# Mutating a minibinder against calcineurin subunit B

A tryptophan on a helix near the N-terminus is the most distinctive residue of this site on calcineurin subunit B from Tubulinosematidae. Mutations were made in a 65-residue, three-helix binder, each time starting from the best design so far. Every structure and binding outcome was computed, and none was measured.

Target sequence: MGNTTSDLTNDEIEDLTTWTTFTPKEIEVIFDRFNELDIRNNGYLSFTELMRLPEFHSNPLAPLFIREIERIVDYNNISFPHFLEILEIFSVRKDAKHRILFLFKVFDLNNENRLCKHVLRKIAFMIGSTDFYSVLKDYDLENKGYLNYKDFTKFYYNENVDEVLAFDYSKHIPKRKWLNFRELIRFLFGI

Starting binder: DRERIRELFLEAAEAAVNGEPEERLEELRRLADEAVERARAAGRPVRSSGERFDFAIRRYQPPSQ

Computed backbone of the complex, before any changes:
């Protein structure tokens, strides 16, 4: 793997297909995208370069999505294997639970594994919506005052959130769009 | 065995986010370490499971109070 400006070798592609669900063709296309984002051409994406994706730049919840991605990667430098791991979370080939965990932690502003009324109202305020809690309150069946991960999982499946958040990387993707975060925000919040 | 490693990490993430006992998380860590070592013995490239497992699980554990 040493050279960030050259094509991937067959051995590198084989290694990546061992650890991801992506096909060799998908890995090649994603590598081209990674190199387009790597403006400094140093083999890593900075947090700033990742923020330039259209999915983040115009998304009012972009800071929350980026915060969760940063926690997954742990550095402000994203290697190509890290980039694949990030995209793989949203792949239709991965168990939806990976996406549920991701989204749950995006909304878990206080890092308590609890989506309380206050947290949900803060998210709605950031978006300019006042009605997000009304959708979620019915999933707090035990009347705890918050949704835990199990409650959120029921919300996720019953509202068909995965139909919006999951992405099929086997299809050709116009304009280099690779994530459905804008569509998700529109779906959840009506904006 | 890569499927096994992925399944163990997912199971561990869910156990952590649900607040399951530390004994369960340690059991899953041990199983993940075993799966990684089998992959390494077979000559397959793997990340260090111990450091990666603890890092991956930390983000799903409740904050200390």
């Amino acid at each position: 793997m040493g050279n960030t400006t050259s094509d991937l070798t067959n051995d590198e592609i084989e290694d990546l297909t061992t650890w991801t669900t992506f096909t060799p063709k998908e890995i090649e296309v994603i590598f081209d995208r990674f190199n387009e984002l790597d403006i400094r051409n140093n083999g890593y994406l900075s947090f700033t370069e990742l923020m330039r994706l259209p999915e983040f730049h115009s998304n009012p919840l972009a800071p929350l999505f980026i915060r969760e991605i940063e926690r997954i990667v742990d550095y402000n430098n994203i290697s190509f294997p890290h980039f694949l791991e990030i995209l793989e979370i949203f792949s239709v080939r991965k168990d939806a639970k990976h996406r549920i965990l991701f989204l749950f932690k995006v909304f878990d502003l206080n890092n308590e594994n609890r989506l309380c009324k206050h947290v949900l109202r803060k998210i709605a305020f950031m978006i300019g919506s006042t009605d997000f809690y009304s959708v979620l309150k019915d999933y707090d069946l035990e009347n705890k005052g918050y949704l835990n991960y199990k409650d959120f999982t029921k919300f996720y499946y019953n509202e068909n959130v995965d139909e919006v958040l999951a992405f099929d990387y086997s299809k050709h993707i116009p304009k280099r769009k690779w994530l459905n975060f804008r569509e998700l925000i529109r779906f959840l919040f009506g904006i | 065995d890569r499927e096994r490693i992925r399944e163990l990490f997912l199971e561990a993430a869910e156990a952590a986010v649900n607040g399951e006992p530390e004994e369960r998380l340690e059991e899953l860590r041990r199983l993940a370490d075993e799966a990684v070592e089998r992959a390494r013995a077979a000559g397959r490239p793997v990340r260090s499971s111990g450091e990666r497992f603890d890092f991956a699980i930390r983000r799903y554990q409740p904050p200390s109070q």

## 1. Tyr60→Phe/Pro62→Tyr

Binder Tyr60, in helix 3, lay against target Leu101 and Lys105, its backbone hydrogen-bonded to Asn113. Binder Pro62, in the tail, grazed that asparagine. Predicted affinity moved downward. The mutant could not be placed reliably, so the lost hydroxyl and the bulkier tail both remained suspects.

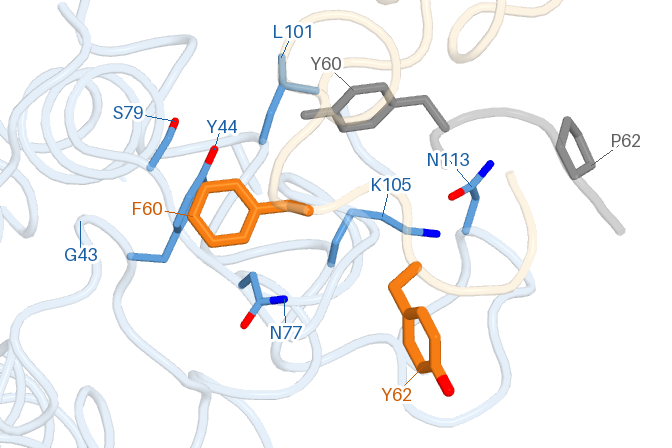
Tyr60→Phe/Pro62→Tyr overlaid on the earlier pose near target Leu101, Lys105 and Asn113, with old side chains gray, new ones orange and target residues blue. The close-ups each come from a single predicted structure, whose polar contacts are dashed; a bond that most other predictions lack is treated as absent in the text.

## 2. Pro45→Arg/Arg59→Phe

The backbone of binder loop residue Pro45 hydrogen-bonded to target Trp19. Binder Arg59, in helix 3, touched target Ile72 and made a backbone hydrogen bond to Arg71. The prediction was a severe impairment. No dependable binding arrangement emerged, and neither mutation could be singled out.

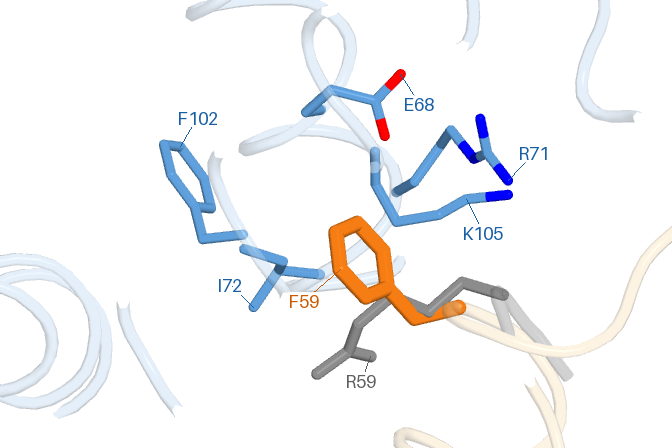
Arg59→Phe near target Glu68, Arg71 and Ile72.

## 3. Pro45→His

This mutant changed only the proline bonded to target Trp19. It probably left the binder holding the target less tightly. His45 merely brushed target Asp15, and the hydrogen bond disappeared, suggesting that proline's rigid ring had helped position the loop.

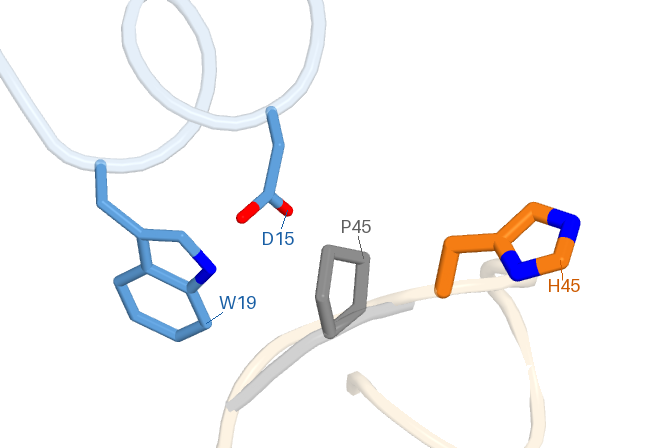
Pro45→His beside target Asp15 and Trp19.

## 4. Arg2→Ser/Arg6→Lys/Pro45→His/Ser48→Ala

In helix 1, binder Arg2 hydrogen-bonded to the backbone of target Thr18. Binder Arg6 did likewise with target Trp19 and Thr20, close to the like-charged Lys94. In the loop, Pro45 had its bond to the tryptophan, and Ser48 had no lasting partner.

The mutant was predicted to be a better binder, and all four mutations were carried forward. Ser2 and Lys6 kept backbone bonds to target Thr18 and Trp19 respectively, and Lys6 gained a salt bridge with target Glu88. His45 rested on target Asp15, while Ala48 grazed Trp19. Since His45 had fared poorly alone, the gain presumably needed its companions, perhaps the new salt bridge.

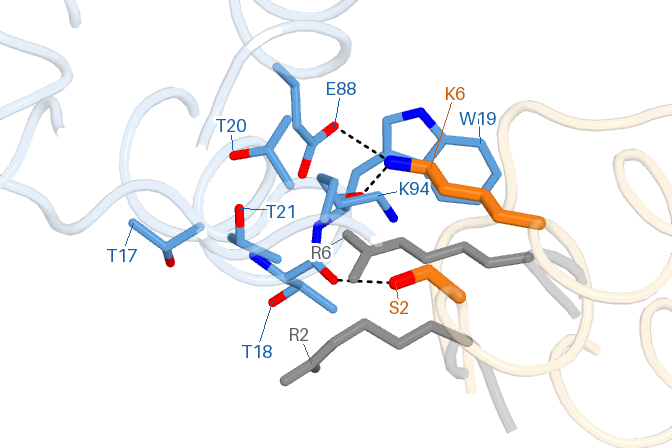
Arg2→Ser and Arg6→Lys near target Thr18, Trp19, Glu88 and Lys94.

## 5. Glu3→Trp/Lys6→Ile/Glu14→Ile/Tyr60→Met

In helix 1, binder Glu3 skimmed target Thr21 and Lys94, Lys6 engaged target Trp19 and Glu88, and Glu14 formed a salt bridge with target Lys97 and a hydrogen bond with Tyr149. Binder Tyr60 covered target Leu101 and Lys105. Modelling suggested much poorer binding, with no trustworthy complex. Hydrophobic side chains cannot supply those salt bridges, though any of the four mutations may have contributed.

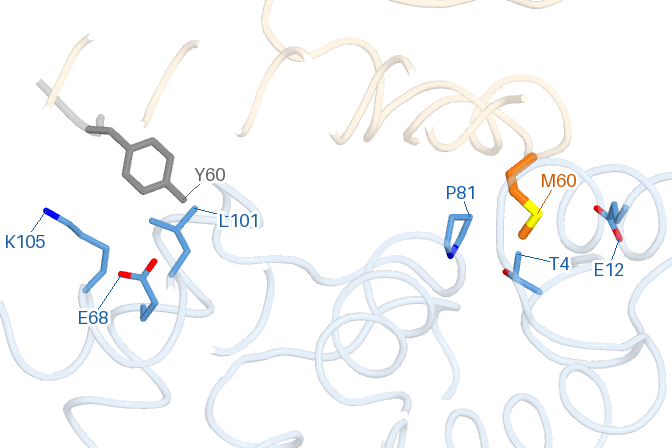
Tyr60→Met overlaid on the earlier pose near target Leu101 and Lys105.

## 6. Leu10→Lys/Pro62→Arg

Binder Leu10, in helix 1, leaned on target Lys97 and His98, while Pro62 lightly met the target's Asn111–Asn113 loop. Expected affinity fell sharply, and the binder's position became uncertain. A lysine beside target Lys97 might be repelled, but the tail mutation could also have been responsible.

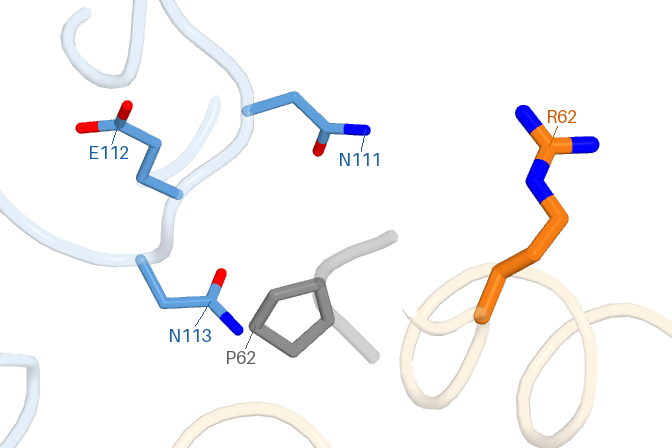
Pro62→Arg overlaid on the earlier pose beside target Asn111, Glu112 and Asn113.

## 7. Glu7→Asp/Glu14→Ala

Binder Glu7, in helix 1, just reached target His98, whereas Glu14 bonded to target Lys97 and Tyr149. Computed affinity moved steeply downward, leaving no credible pose. Loss of the Glu14 carboxylate seemed the likelier cause, although aspartate also favors helices less than glutamate does.

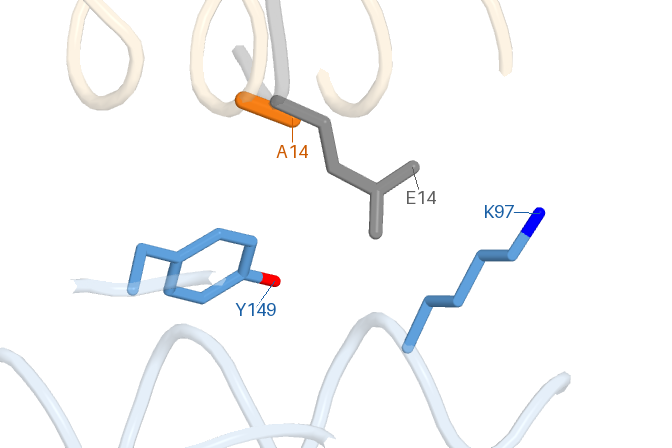
Glu14→Ala beside target Lys97 and Tyr149.

## 8. Glu3→Asp/Tyr60→Glu

Binder Glu3 lay at the rim, by target Thr21 and Lys94, and Tyr60 rested on target Leu101 and Lys105. The predicted result was an impairment. Asp3 stayed marginal, Glu60 found no stable partner, and the binder shifted. Its Phe53 met target Leu16 and Pro81, but salt bridges to target Lys97 and Asp15 broke. A carboxylate was probably a poor substitute for a ring against leucine.

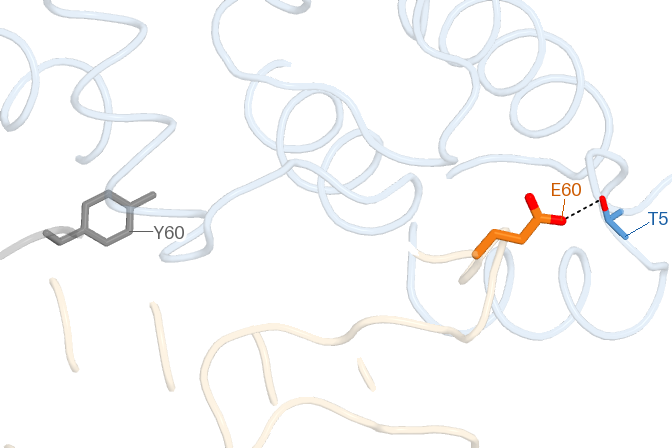
Tyr60→Glu near target Thr5, with the earlier binder overlaid on the new pose.

## 9. Glu37→Arg

Binder Glu37, in helix 2, had no persistent contact with the target. Reversing its charge probably left binding about as tight, and the mutation was not kept. Arg37 also stayed clear of the interface, which would explain the indifference, although binder Ala48 settled against target Trp19.

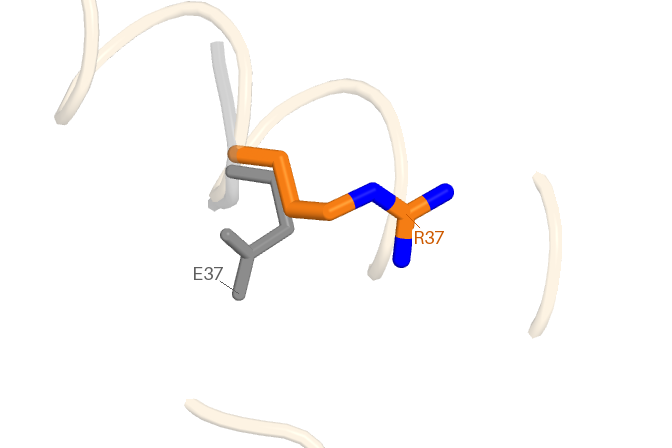
Glu37→Arg, with no target residue near enough to draw.

## 10. Val17→Thr/Arg47→Lys

Binder Val17, in helix 1, nestled among target Leu101, Phe104, Asn113 and Tyr149. Loop residue Arg47 formed a salt bridge with target Asp15 and lay against Trp19 and Pro81. The mutant was likely a far poorer binder than the best design so far, and its placement was unresolved. Either conservative-looking change might have mattered: threonine brings a hydroxyl into a largely nonpolar patch, and lysine lacks arginine's flat guanidinium group.

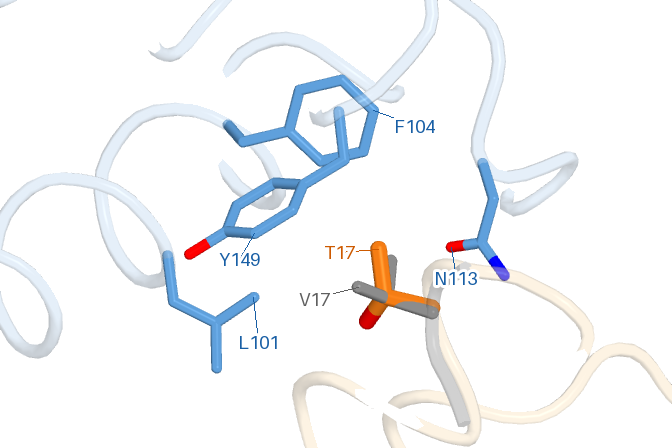
Val17→Thr among target Leu101, Phe104, Asn113 and Tyr149.

## 11. Ala56→Leu

Binder Ala56, in helix 3, did not consistently touch the target. Modelling the leucine suggested better binding, and it was carried forward. Leu56 made no regular target contact either, so its effect was presumably indirect, perhaps through the binder's own packing. Binder Val46 and Ala48 closed onto target Trp19, and Val17 gained a backbone hydrogen bond to target Asn113. Binder Arg59 lost its bond to target Arg71 and its contact with Ile72.

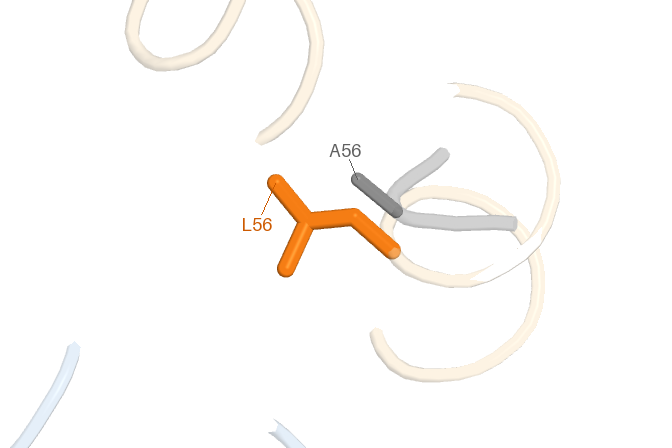
Ala56→Leu, with no target residue within drawing range.

## 12. Glu3→Leu/Leu10→Ile/Glu14→Gln/Arg44→Val

Binder Glu3 grazed target Thr21, Leu10 touched target Lys97 and His98, and Glu14 lay against target Lys97 while hydrogen-bonding to Tyr149. Loop residue Arg44 had no fixed partner. Predicted affinity dropped greatly, and no convincing complex formed. Neutralizing position 14 or adding a β-branch at position 10 could have disturbed helix 1's fit, but neither was tested alone.

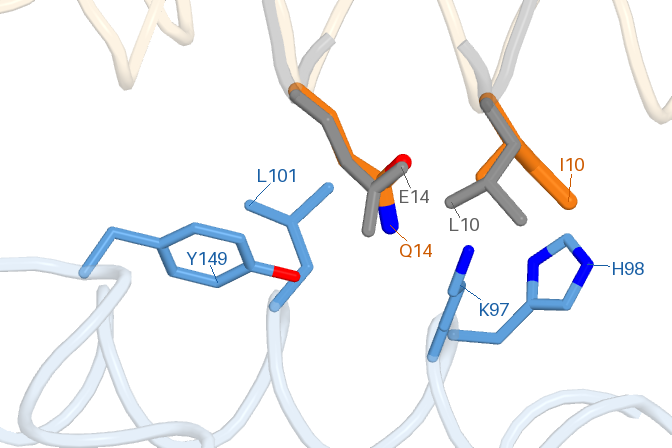
Leu10→Ile and Glu14→Gln overlaid on the earlier pose near target Lys97, His98 and Tyr149.

## 13. Lys6→Glu/Arg44→Tyr

Binder Lys6 bonded to target Trp19 and Glu88, with Lys94 nearby, while Arg44 remained unengaged. Expected affinity moved far downward, and the pose was indeterminate. Glutamate might have complemented target Lys94, but it would also turn attraction to Glu88 into repulsion. The tyrosine's share was unknown.

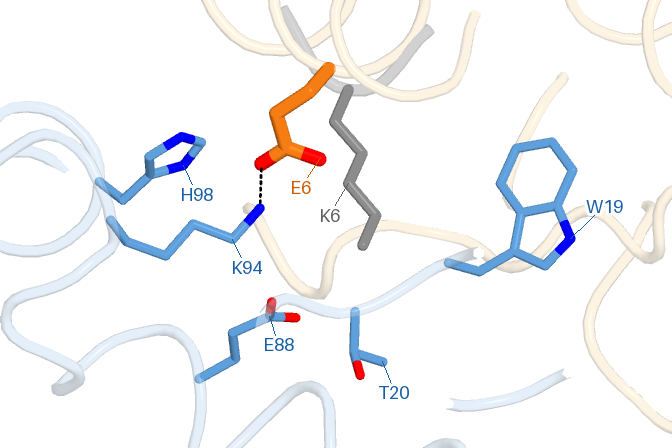
Lys6→Glu near target Trp19, Glu88 and Lys94.

## 14. Asn18→Ile/Arg44→Asn

Binder Asn18, in helix 1, touched target Lys150, and Arg44 again had no regular partner. A large impairment was predicted. Ile18 reached both target Tyr149 and Lys150, and Asn44 stayed free, but the binder shifted. It lost hydrogen bonds to target Asn113 and Asp15, along with its Arg47 contact on target Trp19. One added contact apparently could not offset these losses.

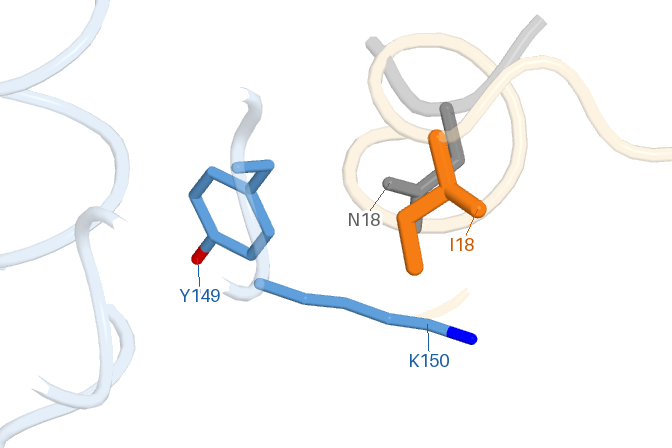
Asn18→Ile beside target Tyr149 and Lys150.

## 15. Arg52→Gln/Arg59→Gln

In helix 3, binder Arg52 formed a salt bridge with target Glu85, and Arg59 lay against target Arg71. The mutant was predicted to bind much more tightly, and both mutations were kept. Gln52 gave up the salt bridge and only brushed target Asp74. Gln59 restored the backbone hydrogen bond to target Arg71, and binder Phe55 gained contacts with target Ile72 and Val73. A neutral, polar residue beside Arg71 may have eased repulsion and let the helix settle, although the two mutations were not separated.

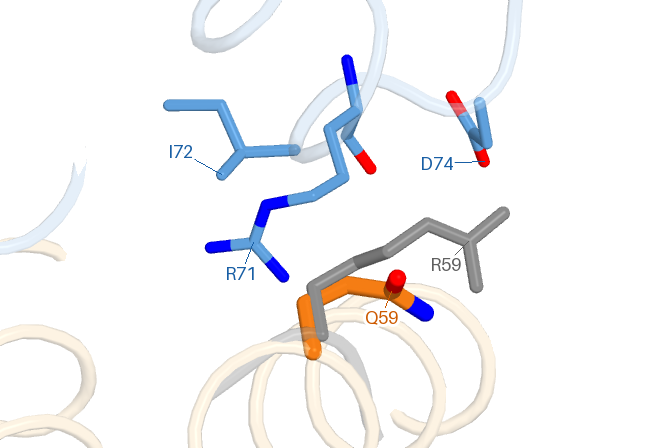
Arg59→Gln near target Arg71, Ile72 and Asp74.

## What the target wants from a binder

The best design overall combined mutants 4, 11 and 15. It had a confidently modelled interface and far better predicted binding than the start.

Final binder: DSERIKELFLEAAEAAVNGEPEERLEELRRLADEAVERARAAGRHVRASGEQFDFLIRQYQPPSQ

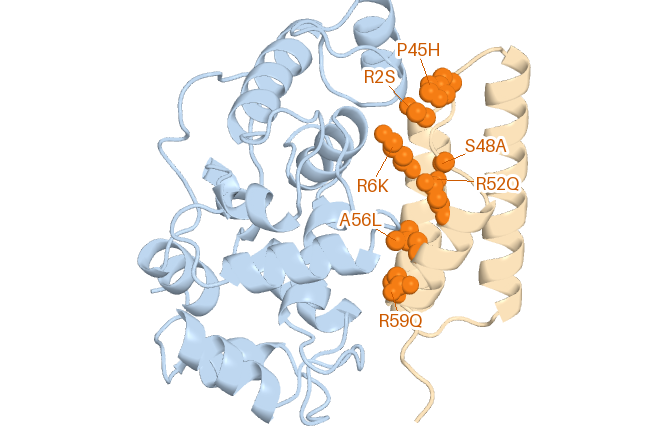
The final complex, with the target pale blue, the binder pale orange and side chains differing from the start as orange spheres.

The predictions favored surrounding target Trp19 with binder Ser2, Lys6 and loop residues 46–48, with Lys6 and Arg47 supplying positive charges for target Glu88 and Asp15. Further along helix 1, they favored leucine at 10, glutamate at 14 facing target Lys97 and Tyr149, and nonpolar valine at 17 against target Leu101 and Phe104. In helix 3, the preferred design had Phe55 on target Ile72 and Val73, Tyr60 on target Leu101 and Lys105, leucine at 56, and neutral glutamines at 52 and 59.

The predictions argued against removing the charge at binder position 6 or 14, placing a charge at 10 or 60, making 17 polar, or putting isoleucine at 18. These cautions came from combined mutations, so each remained an inference.